# Mutations in a nanobody directed at an ArnR1-like winged helix domain

A surface that mixes charged side chains, exposed backbone and nonpolar groups poses a problem of balance: a binder must cover the nonpolar parts while compensating polar groups for the water they lose. The target here, an ArnR1-like winged helix-turn-helix domain-containing protein from unclassified Thermoplasmatales, presented such a surface across helices, strands and loops. All structures, and every gain, loss or lack of effect described below, were computed rather than measured.

Target sequence (possibly one domain of the protein): MENELELIKRHIHVFKILKEKQPLGINKLSEITKYPKHMIRYSLRILEQDKLIKPSSKGAITSKESSEVMKLFKKSLDKIGRTIEEIKREN

Starting nanobody (VHH): DVQLVESGGGLVQAGGSLRLSCAASGFTFSDYLMYWGRQAPGKGREWVSGITRDGSDIAYASSVKGRFTISRDNAKNTLYLQMNNLKPEDTALYYCVKLLDPGDYPDADDLEDLYWGQGTQVTVSS

A model of the two together, with the target as the first chain:
């Protein structure tokens, strides 16, 4: 569970840097974040699969859909948080 | 076997036009972001232009912007470069360039880890 949360945090970290400083490729993102290039590559593939980013001729950029996708993701996190609180109260 | 074969180069007077073609084979062309690069005599390799898989995003080096047009035809596995208003400083060997991995996001100024074609010579006389 903690490894999955850390992975999600890394994906969001990469996305936020792209939102501010796009376009960026794997080398620049690795330099900025201090994550190894293979971790950046994986995060970018997940972010693209979820339609948060897309490739450009100069590197990764955020997609037109990213604000709406992120809004839905935040709603899902809220639901997870409520479920976690229910689990904690039942025990 | 991956092959990138450039054609359409030649000798042209300043102000003239040329259209370069790159015939691609040995890979799924439509899955790859593609570039044009060039190497002038006595100089290093230079990124010229890039185009995404579906053509939705295009970029140019500042030295060629407004004069060159990159395009692709995924049905024909062909990359193009229309070069207008050519200048003597455009004299170079022009290469079609492919990512090694279709899922990668190389930075625009990073020419390592790319597959370069055979090249076609463009010579612009004054």
């Amino acid at each position: 569970m903690e490894n999955e949360l850390e992975l999600i945090k890394r994906h969001i970290h990469v996305f936020k840097i792209l939102k501010e400083k796009q376009p960026l490729g794997i080398n620049k993102l690795s330099e900025i974040t201090k994550y190894p290039k293979h971790m950046i590559r994986y995060s970018l593939r997940i972010l693209e699969q979820d339609k948060l980013i897309k490739p450009s001729s100069k590197g990764a950029i955020t997609s037109k859909e990213s604000s709406e996708v992120m809004k839905l993701f935040k709603k899902s996190l809220d639901k997870i948080g409520r479920t976690i609180e229910e689990i904690k109260r039942e025990n | 076997d991956v092959q990138l074969v450039e054609s359409g180069g030649g000798l042209v007077q300043a102000g003239g036009s040329l259209r370069l073609s790159c015939a691609a084979s040995g890979f799924t062309f439509s899955d790859y972001l593609m570039y044009w690069g060039r190497q002038a005599p006595g100089k290093g390799r230079e990124w010229v232009s890039g185009i995404t898989r579906d053509g939705s995003d295009i970029a140019y080096a500042s030295s060629v912007k407004g004069r060159f047009t990159i395009s692709r035809d995924n049905a024909k596995n062909t990359l193009y470069l229309q070069m207008n208003n050519l200048k003597p400083e455009d004299t170079a060997l022009y290469y079609c360039v492919k990512l090694l991995d279709p899922g990668d996001y190389p930075d625009a100024d990073d020419l390592e880890d790319l597959y370069w074609g055979q090249g076609t010579q463009v010579t612009v006389s004054s």

Residues are numbered sequentially along each chain, without an antibody numbering scheme. The nanobody met the target through its CDR2 and CDR3 loops. Each variant was made from, and compared with, the working design, meaning the best one up to that point.

## 1. Position 105

Mutating tyrosine 105 to threonine in CDR3 lowered predicted affinity. The tyrosine had rested against target Leu44, Pro55 and Ala60, hydrogen-bonded to Glu48, and paired its backbone with that of Ile26. The variant could not be placed reliably on the target. A small, polar side chain probably covered this nonpolar patch too poorly.

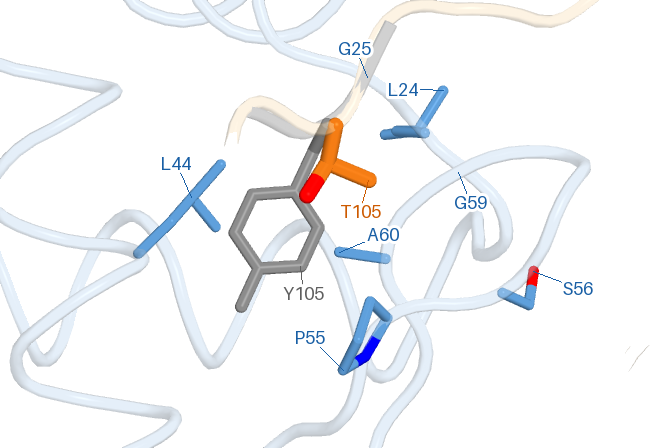
Tyrosine 105 to threonine near target Leu44, Pro55 and Ala60, with the old side chain gray, the new one orange and target residues blue. Each close-up shows one of several predicted models, with close polar atoms joined by dashes; only those that persist from model to model count as bonds in the text.

## 2. Positions 106 and 107

Changing proline 106 to leucine and aspartate 107 to leucine gave a variant that was inferior by the score, with an uncertain binding mode. Pro106 had only grazed the target, whereas Asp107 hydrogen-bonded to the backbone of target Gly25, Asn27 and Lys28. A leucine side chain cannot form such bonds, but losing the proline may also have loosened CDR3.

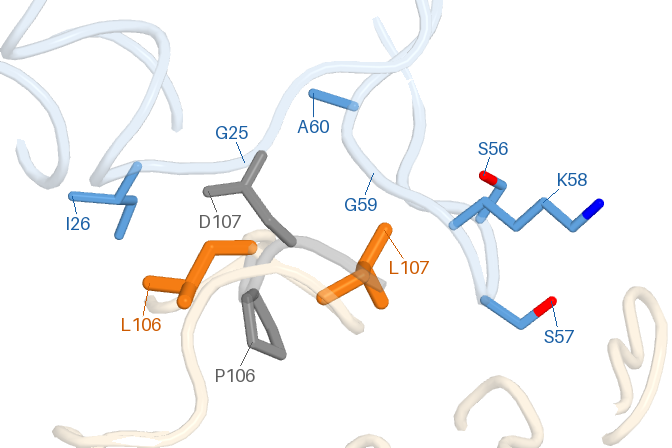
Proline 106 to leucine and aspartate 107 to leucine, near target Gly25, Ile26 and Lys58.

## 3. Position 103

Predicted affinity held steady on mutating glycine 103 to alanine. Both CDR3 residues made only glancing contact with target Arg45, so the added methyl group apparently gained little.

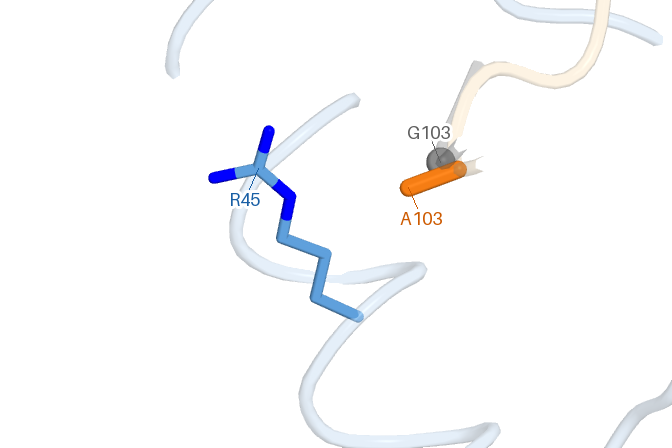
Glycine 103 to alanine, beside target Arg45.

## 4. Positions 105 and 107

With tyrosine 105 to valine and aspartate 107 to glutamate, the nanobody was less likely to bind, by the model. No dependable complex emerged. Valine offered less surface to target Leu44, Pro55 and Ala60, while glutamate kept the charge but lengthened the side chain that had bonded to the target backbone. Either could have caused the decline.

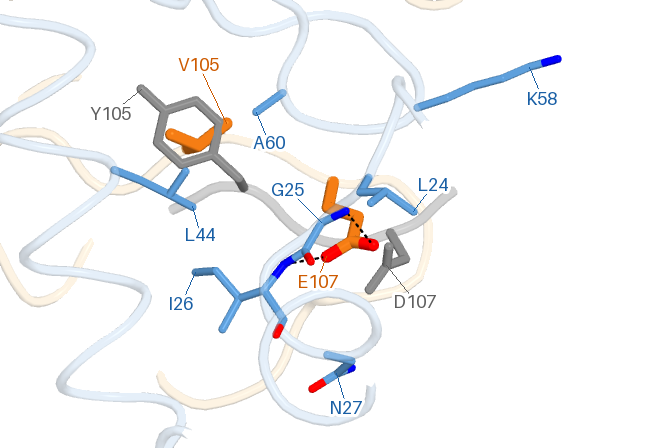
Tyrosine 105 to valine and aspartate 107 to glutamate, near target Gly25, Asn27, Leu44 and Ala60.

## 5. Position 33

The CDR1 mutation leucine 33 to phenylalanine made no clear difference to the score. Leucine had brushed target Ser56 and Ser57; the ring settled against Pro55, and binder Asp113 gained a salt bridge to target Lys37. These added contacts did not earn the variant a place as the working design.

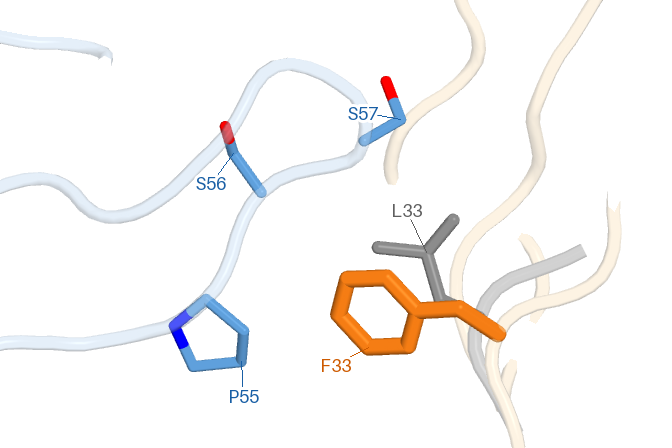
Leucine 33 to phenylalanine, with target Pro55, Ser56 and Ser57.

## 6. Positions 50 and 103

Combining glycine 50 to arginine with glycine 103 to leucine left predicted affinity about level. Both glycines had been marginal to the interface. Arg50, in CDR2, now lay against target Ser57 and hydrogen-bonded to its backbone, while Leu103 leaned on target Arg45. The cost of immobilizing flexible side chains may have offset these contacts.

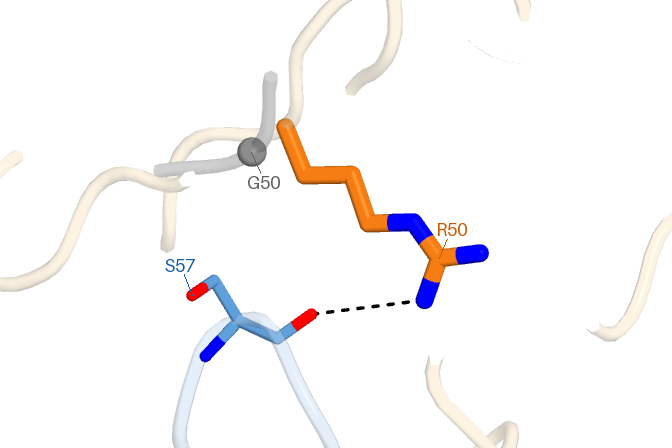
Glycine 50 to arginine, next to target Ser57.

## 7. Position 51

Replacing isoleucine 51 with methionine was neutral by the score. Either CDR2 side chain scarcely reached target Ser57, consistent with a position that contributed little directly.

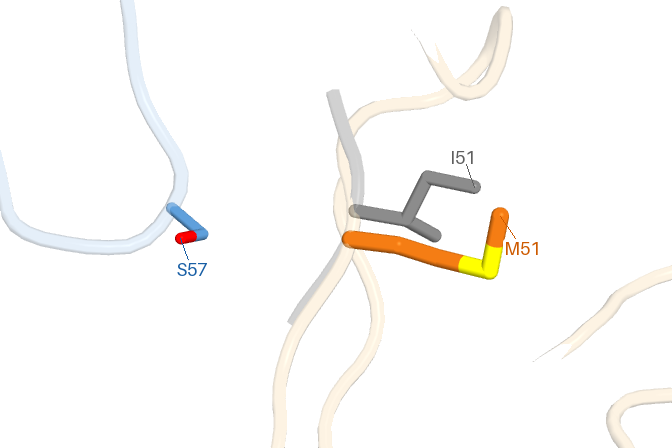
Isoleucine 51 to methionine, near target Ser57.

## 8. Position 108

After mutation of alanine 108 to glutamine, the nanobody was about as likely to bind, by the model. Both residues sat against Lys58 in a target loop, and the longer, polar side chain found no additional partner.

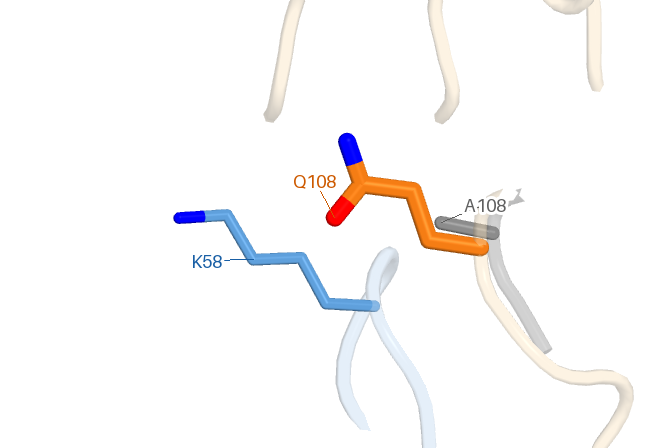
Alanine 108 to glutamine, beside target Lys58.

## 9. Positions 104 and 108

Aspartate 104 to tyrosine, together with alanine 108 to tryptophan, scored about the same as the working design, although the complex could not be modelled with confidence. Asp104 had contacted target Ile26 and formed a salt bridge with Arg41, which tyrosine cannot do; Ala108 had touched Lys58. Given the doubtful structure, the tie was weak evidence that the rings were tolerated. The starting nanobody remained the working design.

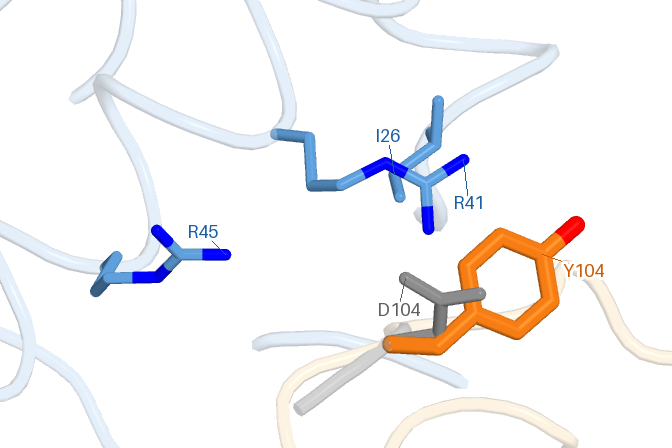
Aspartate 104 to tyrosine, with target Ile26, Arg41 and Arg45.

## 10. Position 52

Mutating threonine 52 to asparagine in CDR2 had no evident effect on predicted affinity. Threonine had pressed against target Ser56, whereas asparagine only skimmed Pro55. The original contact therefore seemed dispensable.

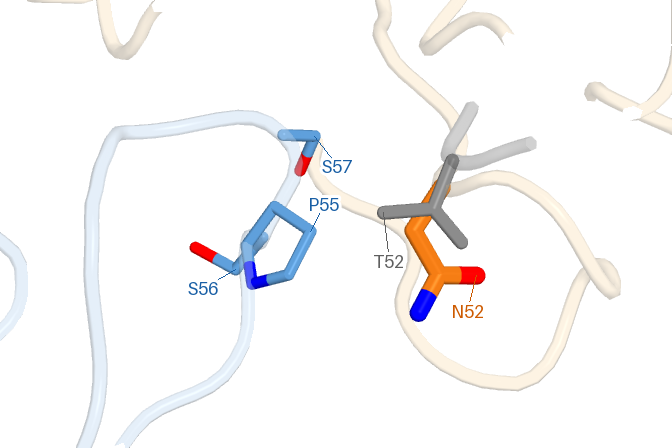
Threonine 52 to asparagine, near target Pro55, Ser56 and Ser57.

## 11. Position 33

The score was essentially unchanged by leucine 33 to threonine. The faint contacts with target Ser56 and Ser57 disappeared, and no lasting ones replaced them. Since phenylalanine had also been neutral, this position appeared fairly indifferent to size and polarity.

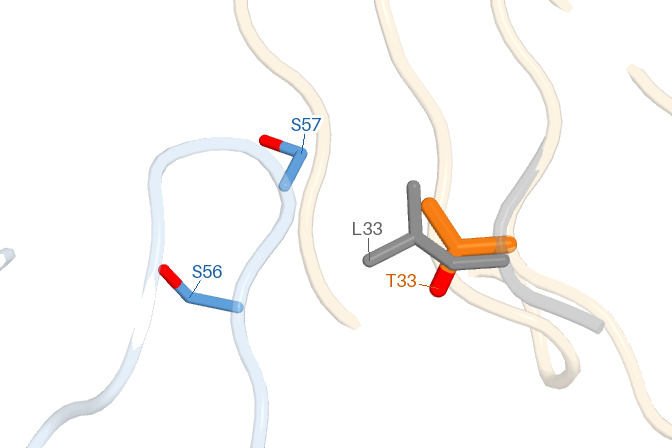
Leucine 33 to threonine, with target Ser56 and Ser57.

## 12. Positions 101 and 103

When aspartate 101 to lysine was paired with glycine 103 to tyrosine, predicted affinity rose sharply. Asp101 had lacked a stable target contact, and Gly103 had hardly reached Arg45. Now Lys101 lay against target Arg41 and Tyr103 against Arg45, engaging two arginines on the same helix.

An aromatic ring can stack on an arginine, which might explain why alanine and leucine at 103 had brought no comparable gain. Lysine, despite sharing arginine's charge, offers a hydrocarbon stem for packing, and it may also have eased repulsion within the acidic CDR3. Neither mutation was tested alone, so the credit belonged to the pair. Both entered the working design.

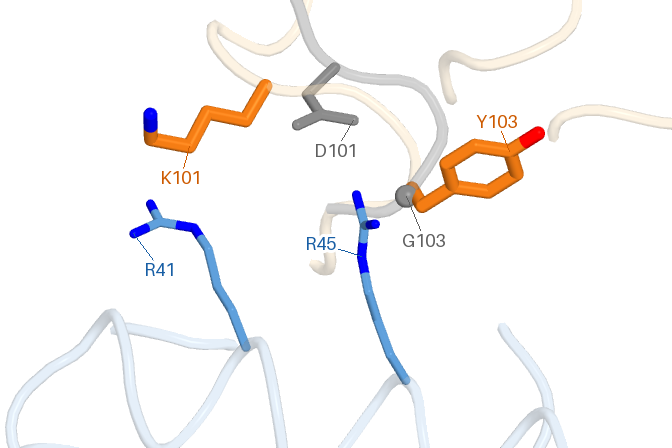
Aspartate 101 to lysine and glycine 103 to tyrosine, beside target Arg41 and Arg45.

## 13. Position 105

Mutating tyrosine 105 to isoleucine produced a variant superior by the score. Isoleucine kept the backbone hydrogen bond to target Ile26 and the contacts with Pro55 and Ala60. It gave up Leu44 and the hydrogen bond to Glu48, but reached Gly59. Elsewhere, binder Ala108 gained a backbone hydrogen bond to target Lys58, and binder Leu33 lost contact with Ser57.

A compact hydrophobic side chain may have let CDR3 sit closer to the target while still covering the patch. Threonine and valine are smaller and perhaps covered too little, although both were tested before Lys101 and Tyr103 were present, and valine only alongside another mutation. Ile105 was carried forward.

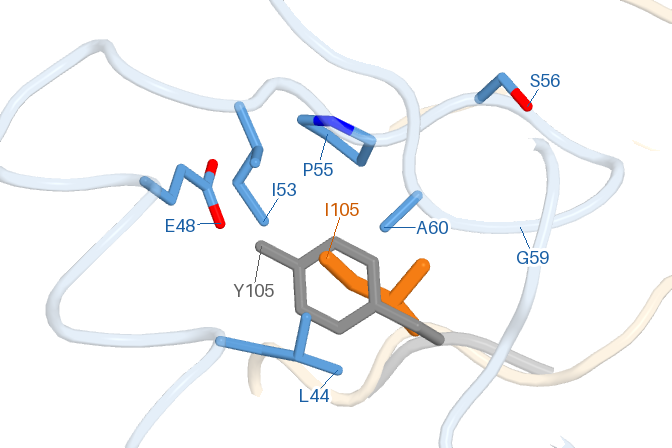
Tyrosine 105 to isoleucine, among target Leu44, Glu48, Pro55, Gly59 and Ala60.

## 14. Position 107

Predicted affinity fell steeply with aspartate 107 to threonine, and the binding mode became uncertain. This mutation isolated the residue that hydrogen-bonded to the backbone of target Gly25, Asn27 and Lys28, where a loop enters a helix. The start of a helix exposes backbone NH groups and favors a nearby negative charge, which a neutral hydroxyl cannot supply. The earlier losses with leucine and glutamate, though confounded by second mutations, fitted a need for both the charge and the length of aspartate.

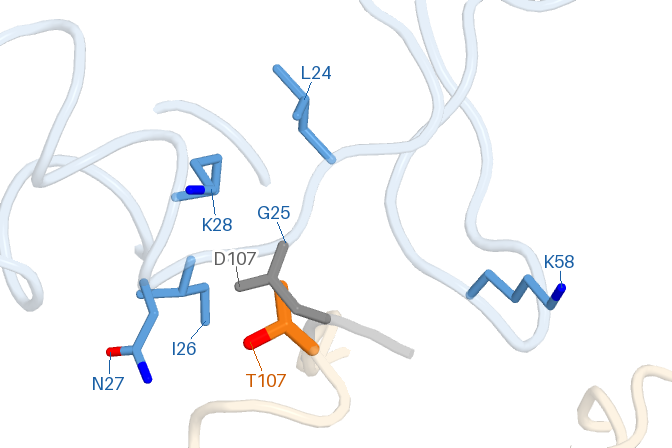
Aspartate 107 to threonine, near target Gly25, Asn27 and Lys28.

## 15. Positions 53 and 104

Arginine 53 to tyrosine, combined with aspartate 104 to phenylalanine, made the nanobody far less likely to bind, by the model. No trustworthy arrangement of the complex was found. The mutations removed the charges behind the salt bridges from binder Arg53 to target Glu48 and from binder Asp104 to target Arg41. Losing both plausibly explained the drop, but their shares could not be separated.

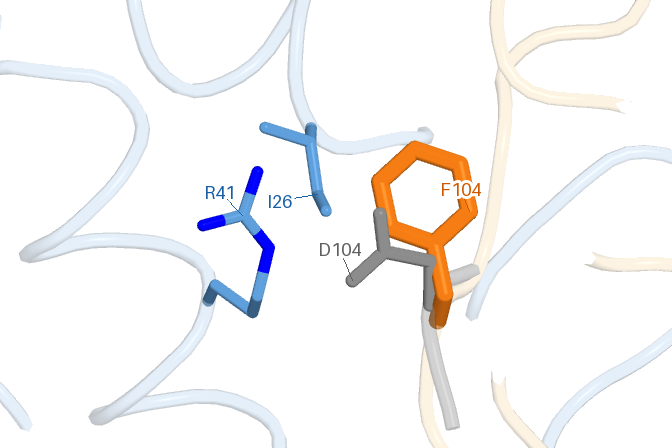
Aspartate 104 to phenylalanine, with target Ile26 and Arg41.

## 16. Position 99

The mutation leucine 99 to threonine, near the base of CDR3, raised predicted affinity. Neither residue made a persistent target contact, although binder Asp110 now packed against its hydrogen-bond partner, target Asn27. The contacts did not otherwise explain the gain, which may have come from a change in loop shape. Thr99 joined the working design.

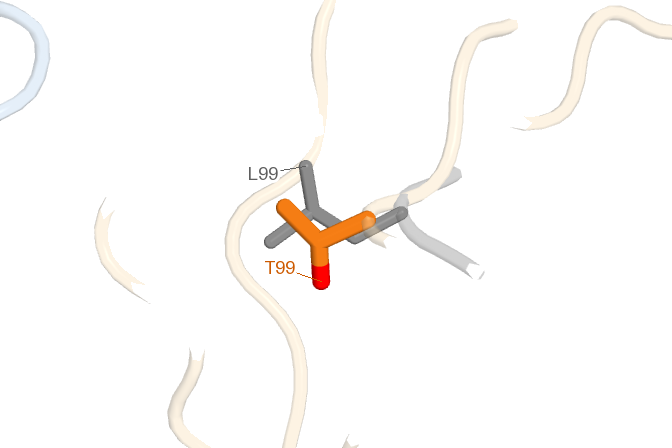
Leucine 99 to threonine, with no target residue close enough to be drawn.

## 17. Position 104

Changing aspartate 104 to tryptophan was inferior by the score. The large ring touched target Ile26, Lys37 and Arg41, but the salt bridge was gone. Binder Pro102 gained a backbone hydrogen bond to target Arg41 and binder Ile105 reached Leu44, while binder Thr52 and Asp110 lost their packing against Pro55 and Asn27, respectively. The added surface apparently did not repay these losses. No variant with an aromatic residue at 104 had improved on its parent, and aspartate was retained.

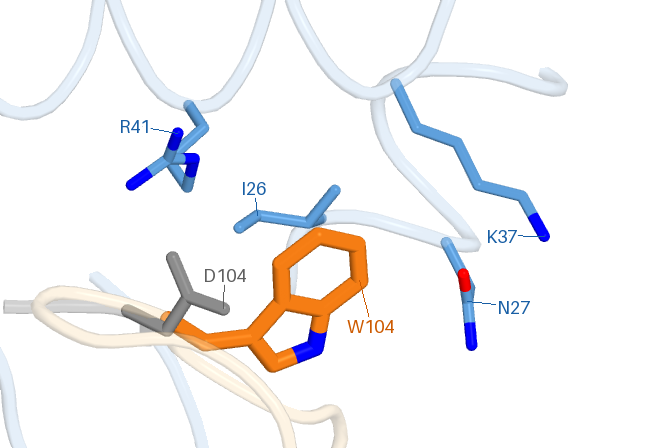
Aspartate 104 to tryptophan, among target Ile26, Asn27, Lys37 and Arg41.

## The resulting design

The best design came from variant 16 and carried four CDR3 mutations: leucine 99 to threonine, aspartate 101 to lysine, glycine 103 to tyrosine and tyrosine 105 to isoleucine. Its predicted affinity was far above that of the starting nanobody, and its interface was modelled with confidence.

Final sequence: DVQLVESGGGLVQAGGSLRLSCAASGFTFSDYLMYWGRQAPGKGREWVSGITRDGSDIAYASSVKGRFTISRDNAKNTLYLQMNNLKPEDTALYYCVKTLKPYDIPDADDLEDLYWGQGTQVTVSS

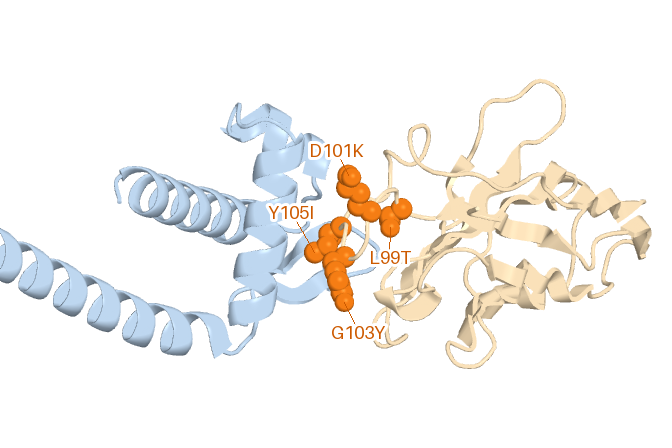
The whole final complex, with the target pale blue, the binder pale orange and side chains that differ from the start as orange spheres.

## What the target asks of a binder

The predictions favored a CDR3 with a short carboxylate at 107 for the backbone of target Gly25, Asn27 and Lys28, an aspartate at 104 for Arg41, and a medium-sized hydrophobic residue at 105 for Pro55, Gly59 and Ala60. They also favored Lys101 and Tyr103 together against the target's two arginines, and threonine over leucine at 99, away from the interface.

Binder Arg53 paired with target Glu48, though it was never mutated alone. Binder Asp109 and Asp110 engaged target Lys28 and Asn27, and binder Asp57 and Ala59 hydrogen-bonded to target Ser57; these were not tested. The substitutions tried at 33, 50, 51, 52 and 108 brought no predicted benefit.

By the model, the changes to avoid were replacing Asp107, placing a small polar residue at 105, and trading salt bridges for aromatic bulk.